Nanobody designs against a Kineosporia NTF2 family protein

The target was a nuclear transport factor 2 (NTF2) family protein from Kineosporia, or possibly one domain of it.

Target sequence: MMSSVLEDLVQASTVSPVAMREVLARYLADEIEVRHQPADPTDGVYPAKTLLEALAQREELFTTLMPDYAETSRVSGDGDEITVELNLTGTLPDGTAIDVRGTDVVLVREGRIVRLTGSFDAEQMRPLVQALQG

Starting nanobody: EVQLVESGGGTVQPGGSLRLSCEVSGTISNNRLMGWDRQAPGKQRELVATISSSGGTSYADSVKGRFAISRDKDKNTVYLEMNNLKPEDTAVYYCDVRVGFGWSGLAPVSWGQGTQVTVSS

The two are predicted to dock like this:
């Protein structure tokens, strides 16, 4: 029978962030509900293509900004609700260390990813956001 | 510090056209994933269009075929051409730079003060 979203995410998490993004591309519904904790004014429903392009741009941008940028993940949960623990690390040009931890809760319905709920520590994110804003 | 300046809004009749501009300055450039959002009075902000670093575009269903996003990297400017405007397009339009964390990667990290678009007869 076919692999589950959970099984493929667990496997990809041991390989690379690219492998993880490829699993997303395979399983995302055409439109995805995006939520944040705490809620953000831009929470809403987005085309899968838009999400995938944003992730690719993020990888390019962060790698350019921080040559030592790294992303690791740990996957847990069951078939309908999967937790992806994410850790983003790197060094900003001014020497500031970035170590952002957070989670994405992945909601699966009928074998497709229909919702992503992201939660990241705002204090850990602040230096990175400031560097991007100038 | 202001990093994005929207312009080009105004009042038009239904069926009319407008071209919005977003001038980008500072350390942010228009070679990143950019977007236009809008917010009507009393409603939640919603994504209208995006343009990626590679030039790929995406649109909300409500504006497909009527709106076109583009960029001019030489001028650090992103445009939104809006055609066949309808009363439901009335909103403040915001230009933004979009970089999300995790897989929710659509949240804007910076935006301007907005430009008003009003469609009324």
């Amino acid at each position: 029978m076919m692999s589950s979203v959970l099984e493929d995410l667990v496997q990809a998490s041991t390989v690379s962030p690219v492998a993880m993004r490829e699993v997303l591309a395979r399983y995302l519904a055409d439109e995805i509900e995006v939520r944040h904790q705490p809620a953000d004014p831009t929470d809403g429903v987005y085309p899968a293509k838009t999400l995938l392009e944003a992730l690719a741009q993020r990888e390019e941008l962060f790698t350019t900004l921080m040559p030592d940028y790294a992303e690791t993940s740990r996957v847990s949960g069951d078939g309908d609700e999967i937790t992806v623990e994410l850790n983003l690390t790197g060094t900003l040009p001014d020497g500031t260390a970035i170590d952002v931890r957070g989670t994405d809760v992945v909601l699966v319905r009928e074998g497709r990813i229909v919702r992503l709920t992201g939660s990241f520590d705002a204090e850990q994110m602040r230096p990175l956001v400031q560097a991007l804003q100038g | 510090e202001v990093q994005l300046v929207e312009s080009g809004g105004g009042t038009v009749q239904p069926g009319g056209s407008l071209r919005l501009s977003c001038e980008v300055s500072g350390t942010i450039s228009n070679n990143r994933l950019m977007g236009w959002d809008r917010q009507a009075p009393g409603k939640q902000r919603e994504l209208v269009a995006t343009i990626s670093s590679s030039g790929g575009t995406s649109y909300a269903d409500s504006v497909k075929g009527r709106f076109a996003i583009s960029r001019d990297k030489d001028k650090n400017t992103v445009y939104l051409e809006m055609n066949n405007l309808k009363p439901e397009d009335t909103a403040v339009y915001y230009c933004d730079v979009r970089v999300g964390f995790g897989w929710s990667g659509l949240a804007p990290v910076s935006w301007g003060q907005g430009t008003q678009v009003t469609v009324s007869s």

The site on the target included a helical stretch from Lys49 to Phe62, another from Met125 to Gln133, a loop from Asp40 to Thr42, and strands bearing His36, Asp104 and Phe120. Both chains are numbered sequentially, without an antibody numbering scheme. All structures and outcomes here came from computational prediction, and real binding may differ.

The first design made the swaps Ser53→Tyr in CDR2 and Gly102→Asp, Leu106→Ile and Ser110→His in CDR3. The starting nanobody served as the template, meaning the best design so far, but it had no reliable pose from which to read the old contacts. The set was predicted to be harmless but no help, and was dropped. Asp102 made a backbone-mediated hydrogen bond with target Arg58, while Tyr53 and His110 only grazed the target and Ile106 found no lasting partner.

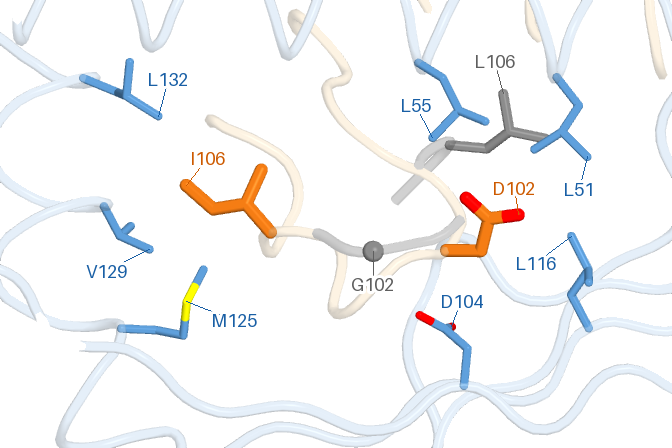
Gly102→Asp and Leu106→Ile, with old side chains in gray, new ones in orange and target residues, including Leu51, Leu55, Asp104 and Met125, in blue. These views use one predicted model apiece and draw its polar contacts as dashes; the text goes by what most predictions agree on, which may be fewer bonds.

The second design put Val99→Met and Leu106→Glu into CDR3 of the same template. This pair was predicted to be harmful. The pose remained uncertain, so no contact could explain the decline.

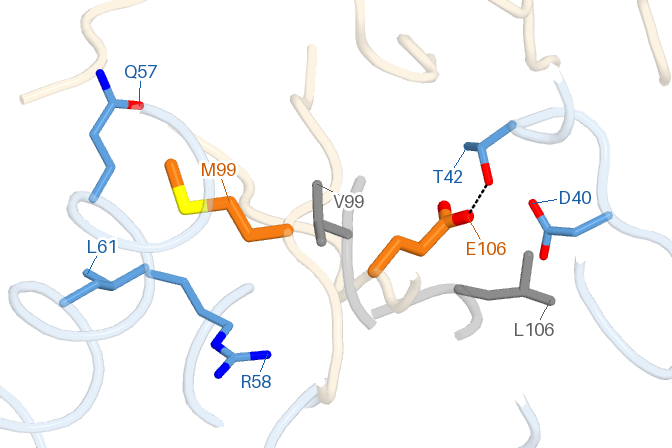
Leu106→Glu and Val99→Met near target Asp40, Thr42, Arg58 and Leu61, with the old binder overlaid on the new pose.

Next, Arg32→Asn and Ser53→Arg moved a positive charge from CDR1 to CDR2. The predicted effect was neutral, and the template stayed. Arg53 formed a backbone-mediated hydrogen bond with target Glu53, and Asn32 brushed target Gln57 and Leu61, apparently too little to matter.

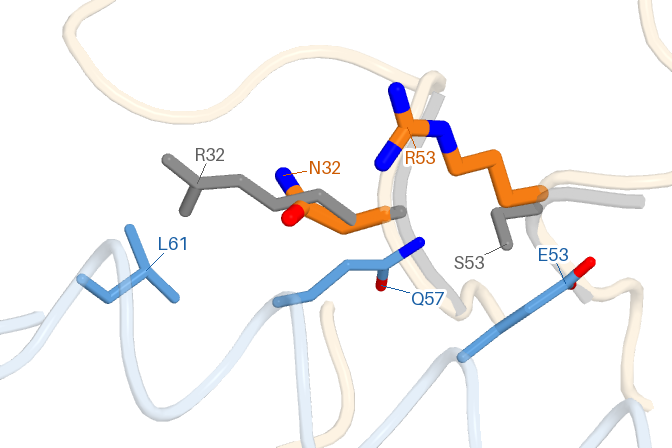
Ser53→Arg and Arg32→Asn beside target Glu53, Gln57 and Leu61, with the old binder overlaid on the new pose.

The fourth design changed all three loops, with Leu33→Gln, Ser58→Thr and Leu106→Phe. Together they were predicted to be harmful. Neither this design nor the template settled convincingly on the target, leaving the cause unknown.

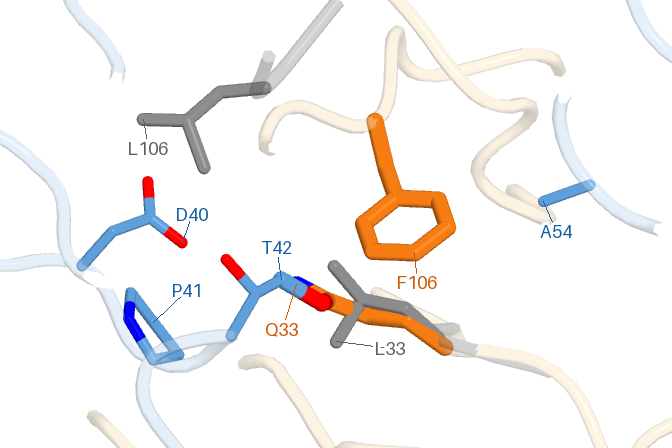
Leu106→Phe and Leu33→Gln near target Asp40, Pro41, Thr42 and Ala54, with the old binder overlaid on the new pose.

Leu33→Glu in CDR1, Thr57→Ser in CDR2 and Phe101→His in CDR3 followed. The prediction was again of harm. Two hydrophobic side chains had become more polar, but without a trustworthy pose this could not be tied to the interface.

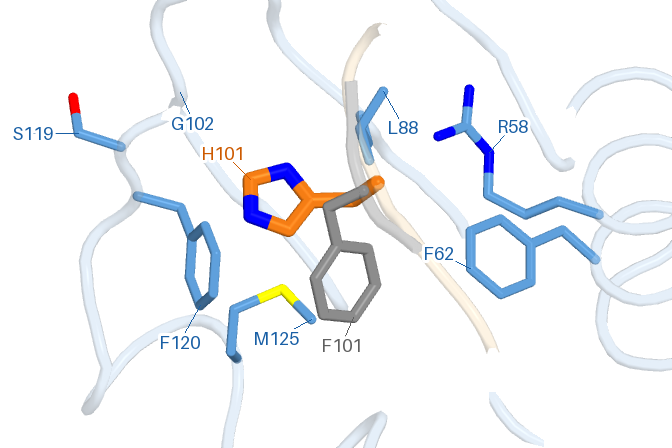
Phe101→His among target Arg58, Phe62, Leu88, Phe120 and Met125.

The sixth design, still built on the starting nanobody, carried Phe101→Ile and Pro108→Ile in CDR3. It was predicted to be very helpful and became the template. The binder now had a defined pose, with Ile101 against target Met125 and Ile108 against target Pro41 and Thr42. A branched aliphatic side chain may have fitted beside the methionine better than a ring, and removing proline may have freed the backbone to reach the target's loop. Neither swap was tested alone.

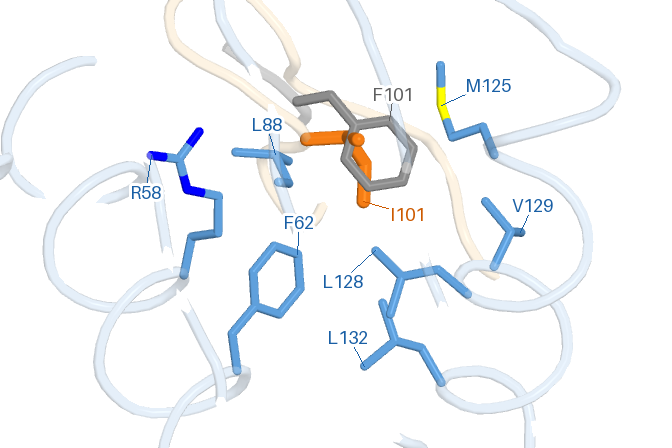
Phe101→Ile among target Arg58, Phe62, Met125 and Leu132.

Gly100→Ala and Val109→Asp were then tried in CDR3. Gly100 had only skimmed target Arg58 and Phe62, while Val109 had rested on target Leu132 with a backbone-mediated hydrogen bond to Gln133. The pair came out as harmless in the prediction, with no gain to carry forward. Ala100 met target Ala54, Leu55 and Arg58, whereas Asp109 kept the hydrogen bond but left Leu132. Packing gained in one place may have offset packing lost in another.

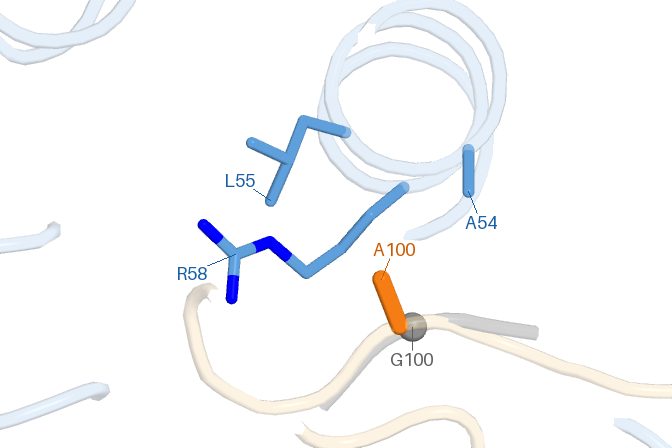
Gly100→Ala beside target Ala54, Leu55 and Arg58.

The eighth design combined Gly100→Ala with Gly102→Ser and Ser104→Gly. In the template, Gly100 had made little contact and Gly102 had bonded through its backbone to target Arg58. Binder Ser104 had hydrogen-bonded with target His36, Asp104 and Gly118 and touched Leu116. The three swaps were predicted to be helpful, and all entered the template.

Ala100 again lay against the target helix, and Ser102 hydrogen-bonded to target Asp104 while leaning on Phe120. Binder Gly104 kept a backbone bond to target Asp104 and paired backbone to backbone with Gly118. Glycine plausibly let the loop lie close to the strand while the new serine supplied a hydroxyl for the aspartate, although the credit belonged to the group.

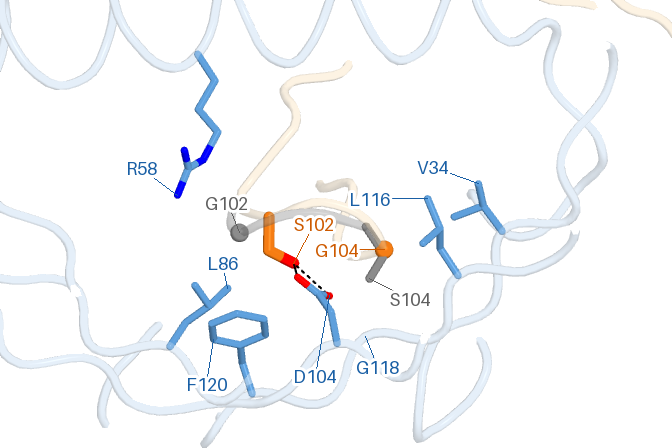
Ser104→Gly and Gly102→Ser with target Arg58, Asp104, Leu116, Gly118 and Phe120.

Trp103→Pro was made alone, in the middle of CDR3. The tryptophan had reached target Leu9, Met20, Leu24, Leu55, Val106 and Leu116, and had both touched and hydrogen-bonded with Asp104. The swap was predicted to be helpful and was kept. Pro103 touched only target Leu24 and Leu55, but binder Ile101, Leu106 and Ile108 gained packing with target Phe120, Val34 and Pro41, respectively. A smaller nonpolar residue probably let the rest of the loop seat better, outweighing the contacts of the bulky ring.

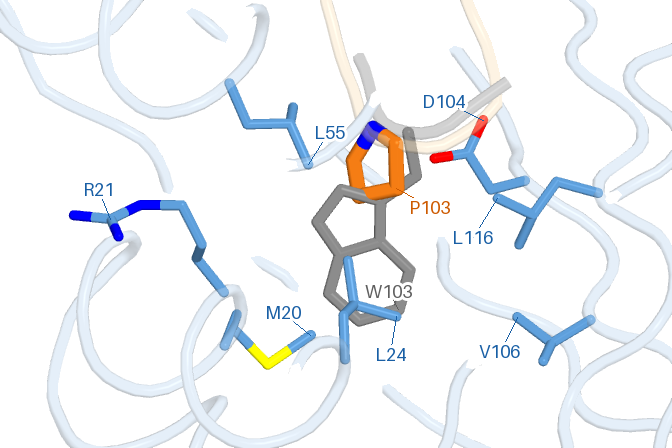
Trp103→Pro among target Met20, Leu24, Leu55, Asp104 and Leu116.

The tenth design held Ser53→Met, Ile101→Leu, Gly105→Lys and Leu106→Ile. Ser53 had hydrogen-bonded to target Glu53 and Gln57, and Ile101 had sat against target Phe120 and Met125. Gly105 had made only glancing contact, and Leu106 had lain on target Val34, Thr42 and Tyr46. Predicted to be harmless and nothing more, the set was left behind. Lys105 formed a salt bridge with target Asp40, but Met53 replaced hydrogen bonds with packing, Leu101 traded target Phe120 for Phe62, and Ile106 lost target Val34. These exchanges seemed to cancel.

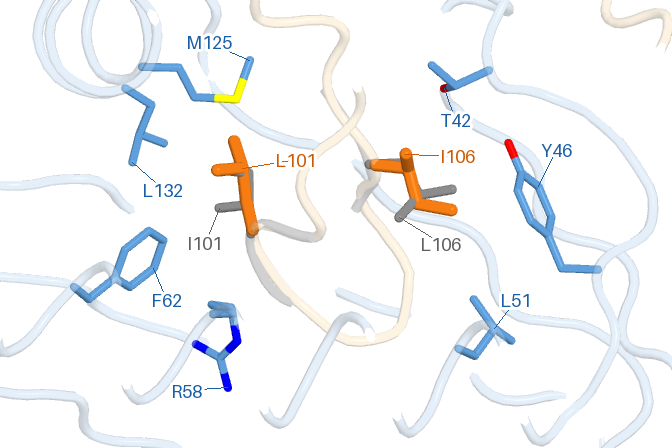
Ile101→Leu and Leu106→Ile with target Thr42, Tyr46, Phe62 and Met125.

Ser58→Ala in CDR2 was then paired with Val109→Asp. Ser58 had hydrogen-bonded to the backbone of target Val45 and touched Pro47, and Val109 had contacted target Val129, Leu132 and Gln133. This design was predicted to be harmful. Ala58 had no hydroxyl to offer and scarcely reached the target, while Asp109 kept target Leu132 and Gln133 but lost Val129. The missing hydrogen bond was a plausible cause, though it was not isolated.

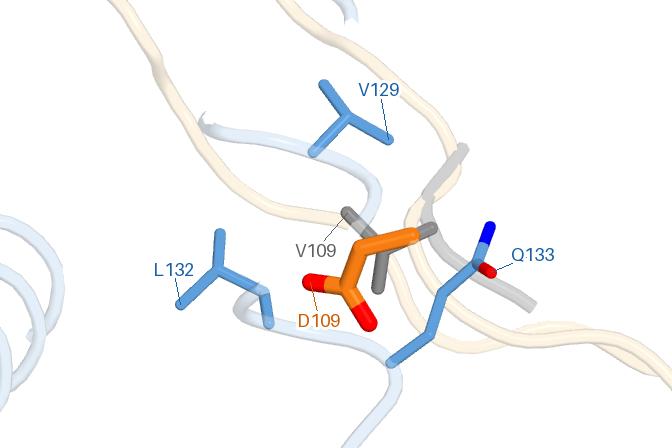
Val109→Asp beside target Val129, Leu132 and Gln133.

The twelfth design joined Gly56→Ser in CDR2 to Arg98→Ile, Gly105→Ser and Val109→Asp in CDR3. Both glycines had been at the edge of contact, Arg98 had touched target Thr42 and hydrogen-bonded to Tyr46, and Val109 had lain on target Val129 and Leu132. The combination was predicted to be helpful, and all four swaps passed into the template.

Ser56 hydrogen-bonded to target Thr50, and Ser105 settled against target Phe120. Ile98 had no consistent contact, while Asp109 retained target Leu132 and Gln133. Nearby, binder Val99 gained target Phe62 and Leu132. The serines may have filled small gaps as the base of the loop repacked. Val109→Asp had now appeared in neutral, harmful and helpful designs, which suggested that the accompanying swaps mattered more.

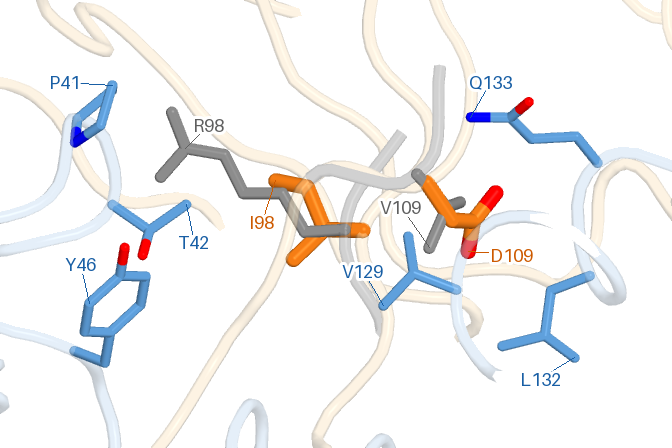
Val109→Asp and Arg98→Ile with target Thr42, Tyr46, Leu132 and Gln133.

Gly104→Leu was tested alone, at the binder glycine whose backbone had bonded with target Asp104 and Gly118. It was predicted to be very harmful. The leucine touched target Leu24, Asp104 and Leu116, but both backbone bonds disappeared, and binder Ile101 lost its hold on target Arg58 and Phe120. The side chain probably wedged the loop away from the strand, a cost that hydrophobic contact did not repay.

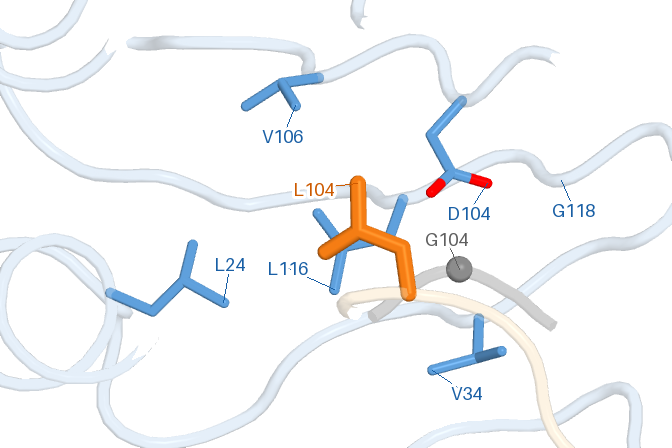
Gly104→Leu among target Leu24, Asp104, Leu116 and Gly118.

The fourteenth design made Ile28→Leu in CDR1 and Thr57→Ile in CDR2. Ile28 had lacked a regular target partner, and Thr57 had just grazed target Pro47. The swaps were predicted to be harmless, leaving the template unchanged. The new side chains were as uninvolved as the old ones, which likely explained the tolerance.

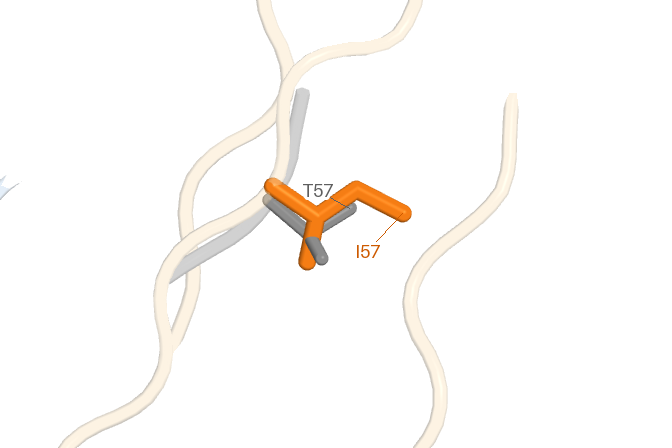
Thr57→Ile, with no target residue near enough to be drawn.

Ser52→Lys, Ile101→Leu and Leu106→Ile came next. Ser52 had touched target Thr50 and hydrogen-bonded to Glu53, Ile101 had packed against target Phe120 and Met125, and Leu106 against target Thr42 and Tyr46. In the prediction this set was severely harmful. The pose shifted, Lys52 merely lay against target Glu53, and binder Ser53 also lost its hydrogen bond to that glutamate. Leu101 lost target Phe120, and Ile106 packed on target Tyr46 and Leu51. Since both CDR3 swaps had been tolerated in an earlier combination, suspicion fell on the lysine, perhaps too long for this spot despite its complementary charge.

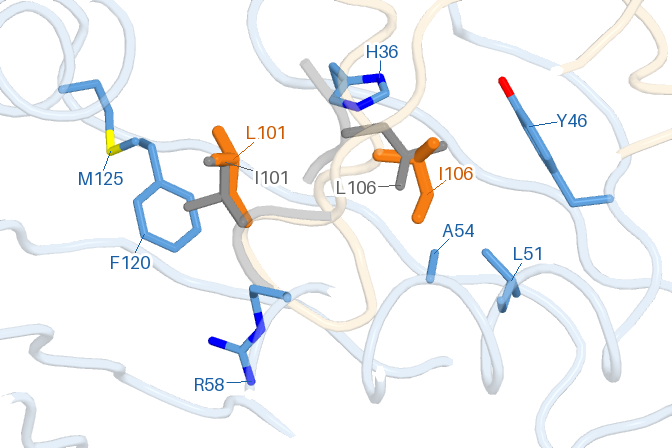
Leu106→Ile and Ile101→Leu with target His36, Tyr46, Leu51, Phe120 and Met125.

Pro103→Leu replaced the proline that had rested on target Leu24 and Leu55. The change was predicted to be harmless, and proline stayed in the template. Leu103 kept both contacts and added target Met20 and a backbone bond to Asp104. With leucine matching proline and proline ahead of tryptophan, moderate size appeared to matter more here than proline's rigidity.

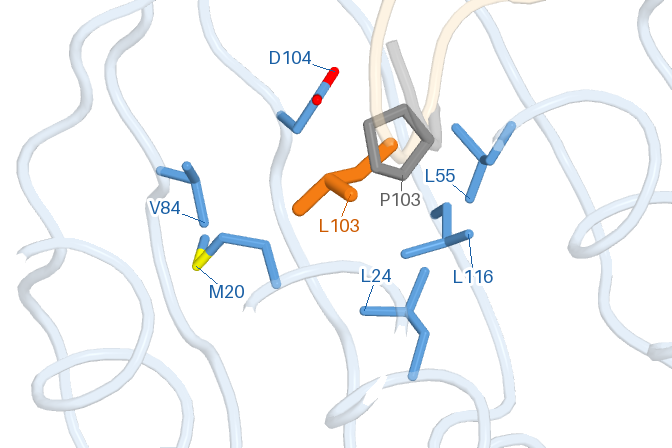
Pro103→Leu among target Met20, Leu24, Leu55 and Asp104.

Another design combined Arg32→Ser, Ile101→Met and Gly104→Glu. Arg32 had leaned on target Leu61, Ile101 on target Phe120 and Met125, and Gly104 had bonded with target Asp104 and Gly118. The result was predicted to be very harmful. Ser32 lost target Leu61, and Met101 exchanged target Phe120 for Phe62. Binder Glu104 lost both backbone bonds and pressed on target Asp104 and Leu116. As with leucine at this position, bulk was the likely problem, perhaps worsened by two neighboring negative charges, though the other swaps may have contributed.

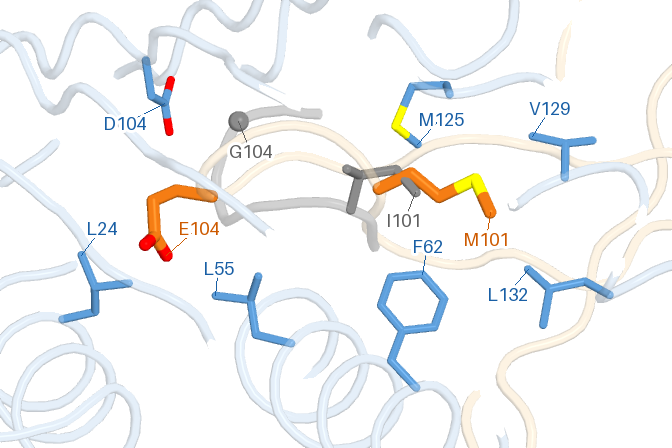
Gly104→Glu and Ile101→Met with target Leu24, Phe62, Asp104 and Met125.

The best design overall was the twelfth, which was predicted to be far better than the start and had a confidently modelled interface. It carried Gly56→Ser, Arg98→Ile, Gly100→Ala, Phe101→Ile, Gly102→Ser, Trp103→Pro, Ser104→Gly, Gly105→Ser, Pro108→Ile and Val109→Asp.

Its sequence: EVQLVESGGGTVQPGGSLRLSCEVSGTISNNRLMGWDRQAPGKQRELVATISSSGSTSYADSVKGRFAISRDKDKNTVYLEMNNLKPEDTAVYYCDVIVAISPGSLAIDSWGQGTQVTVSS

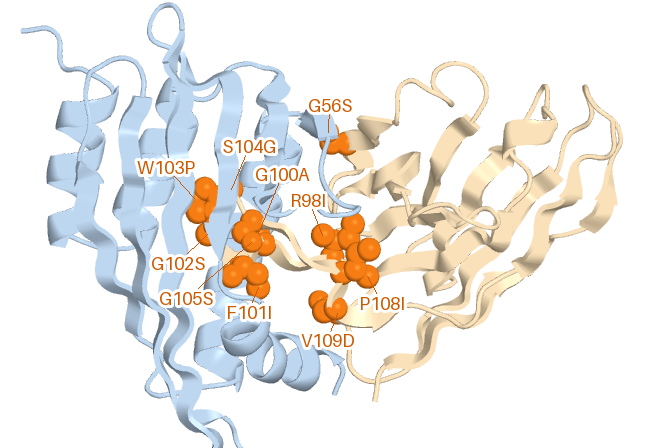
The whole final complex, with the target in pale blue, the binder in pale orange and side chains that differ from the start as orange spheres.

The predictions favored a binder whose CDR3, from position 99 to 109, carried most of the interface with compact side chains. Aliphatic residues suited the nonpolar patches: Val99 on target Phe62 and Leu132, Ala100 on target Ala54, Ile101 on target Phe120 and Met125, and proline or leucine at 103 on target Leu24 and Leu55. Binder Leu106 and Ile108 covered the area around target Thr42. Between these groups, Ser102 and the backbone of Gly104 supplied hydrogen bonds to target Asp104, with the glycine also pairing with target Gly118. In CDR2, the favored pattern was small hydroxyl-bearing residues, with serines at 52, 53, 54 and 56 facing target Thr50 and Glu53.

Single swaps gave the firmest advice, which was to avoid tryptophan at binder position 103 and a bulky side chain at 104. Grouped swaps argued more tentatively against a long residue at binder position 52 and against removing the hydroxyl at 58. Overall, the predictions favored a close-fitting loop with its hydrogen bonds intact over larger side chains that touched more of the target.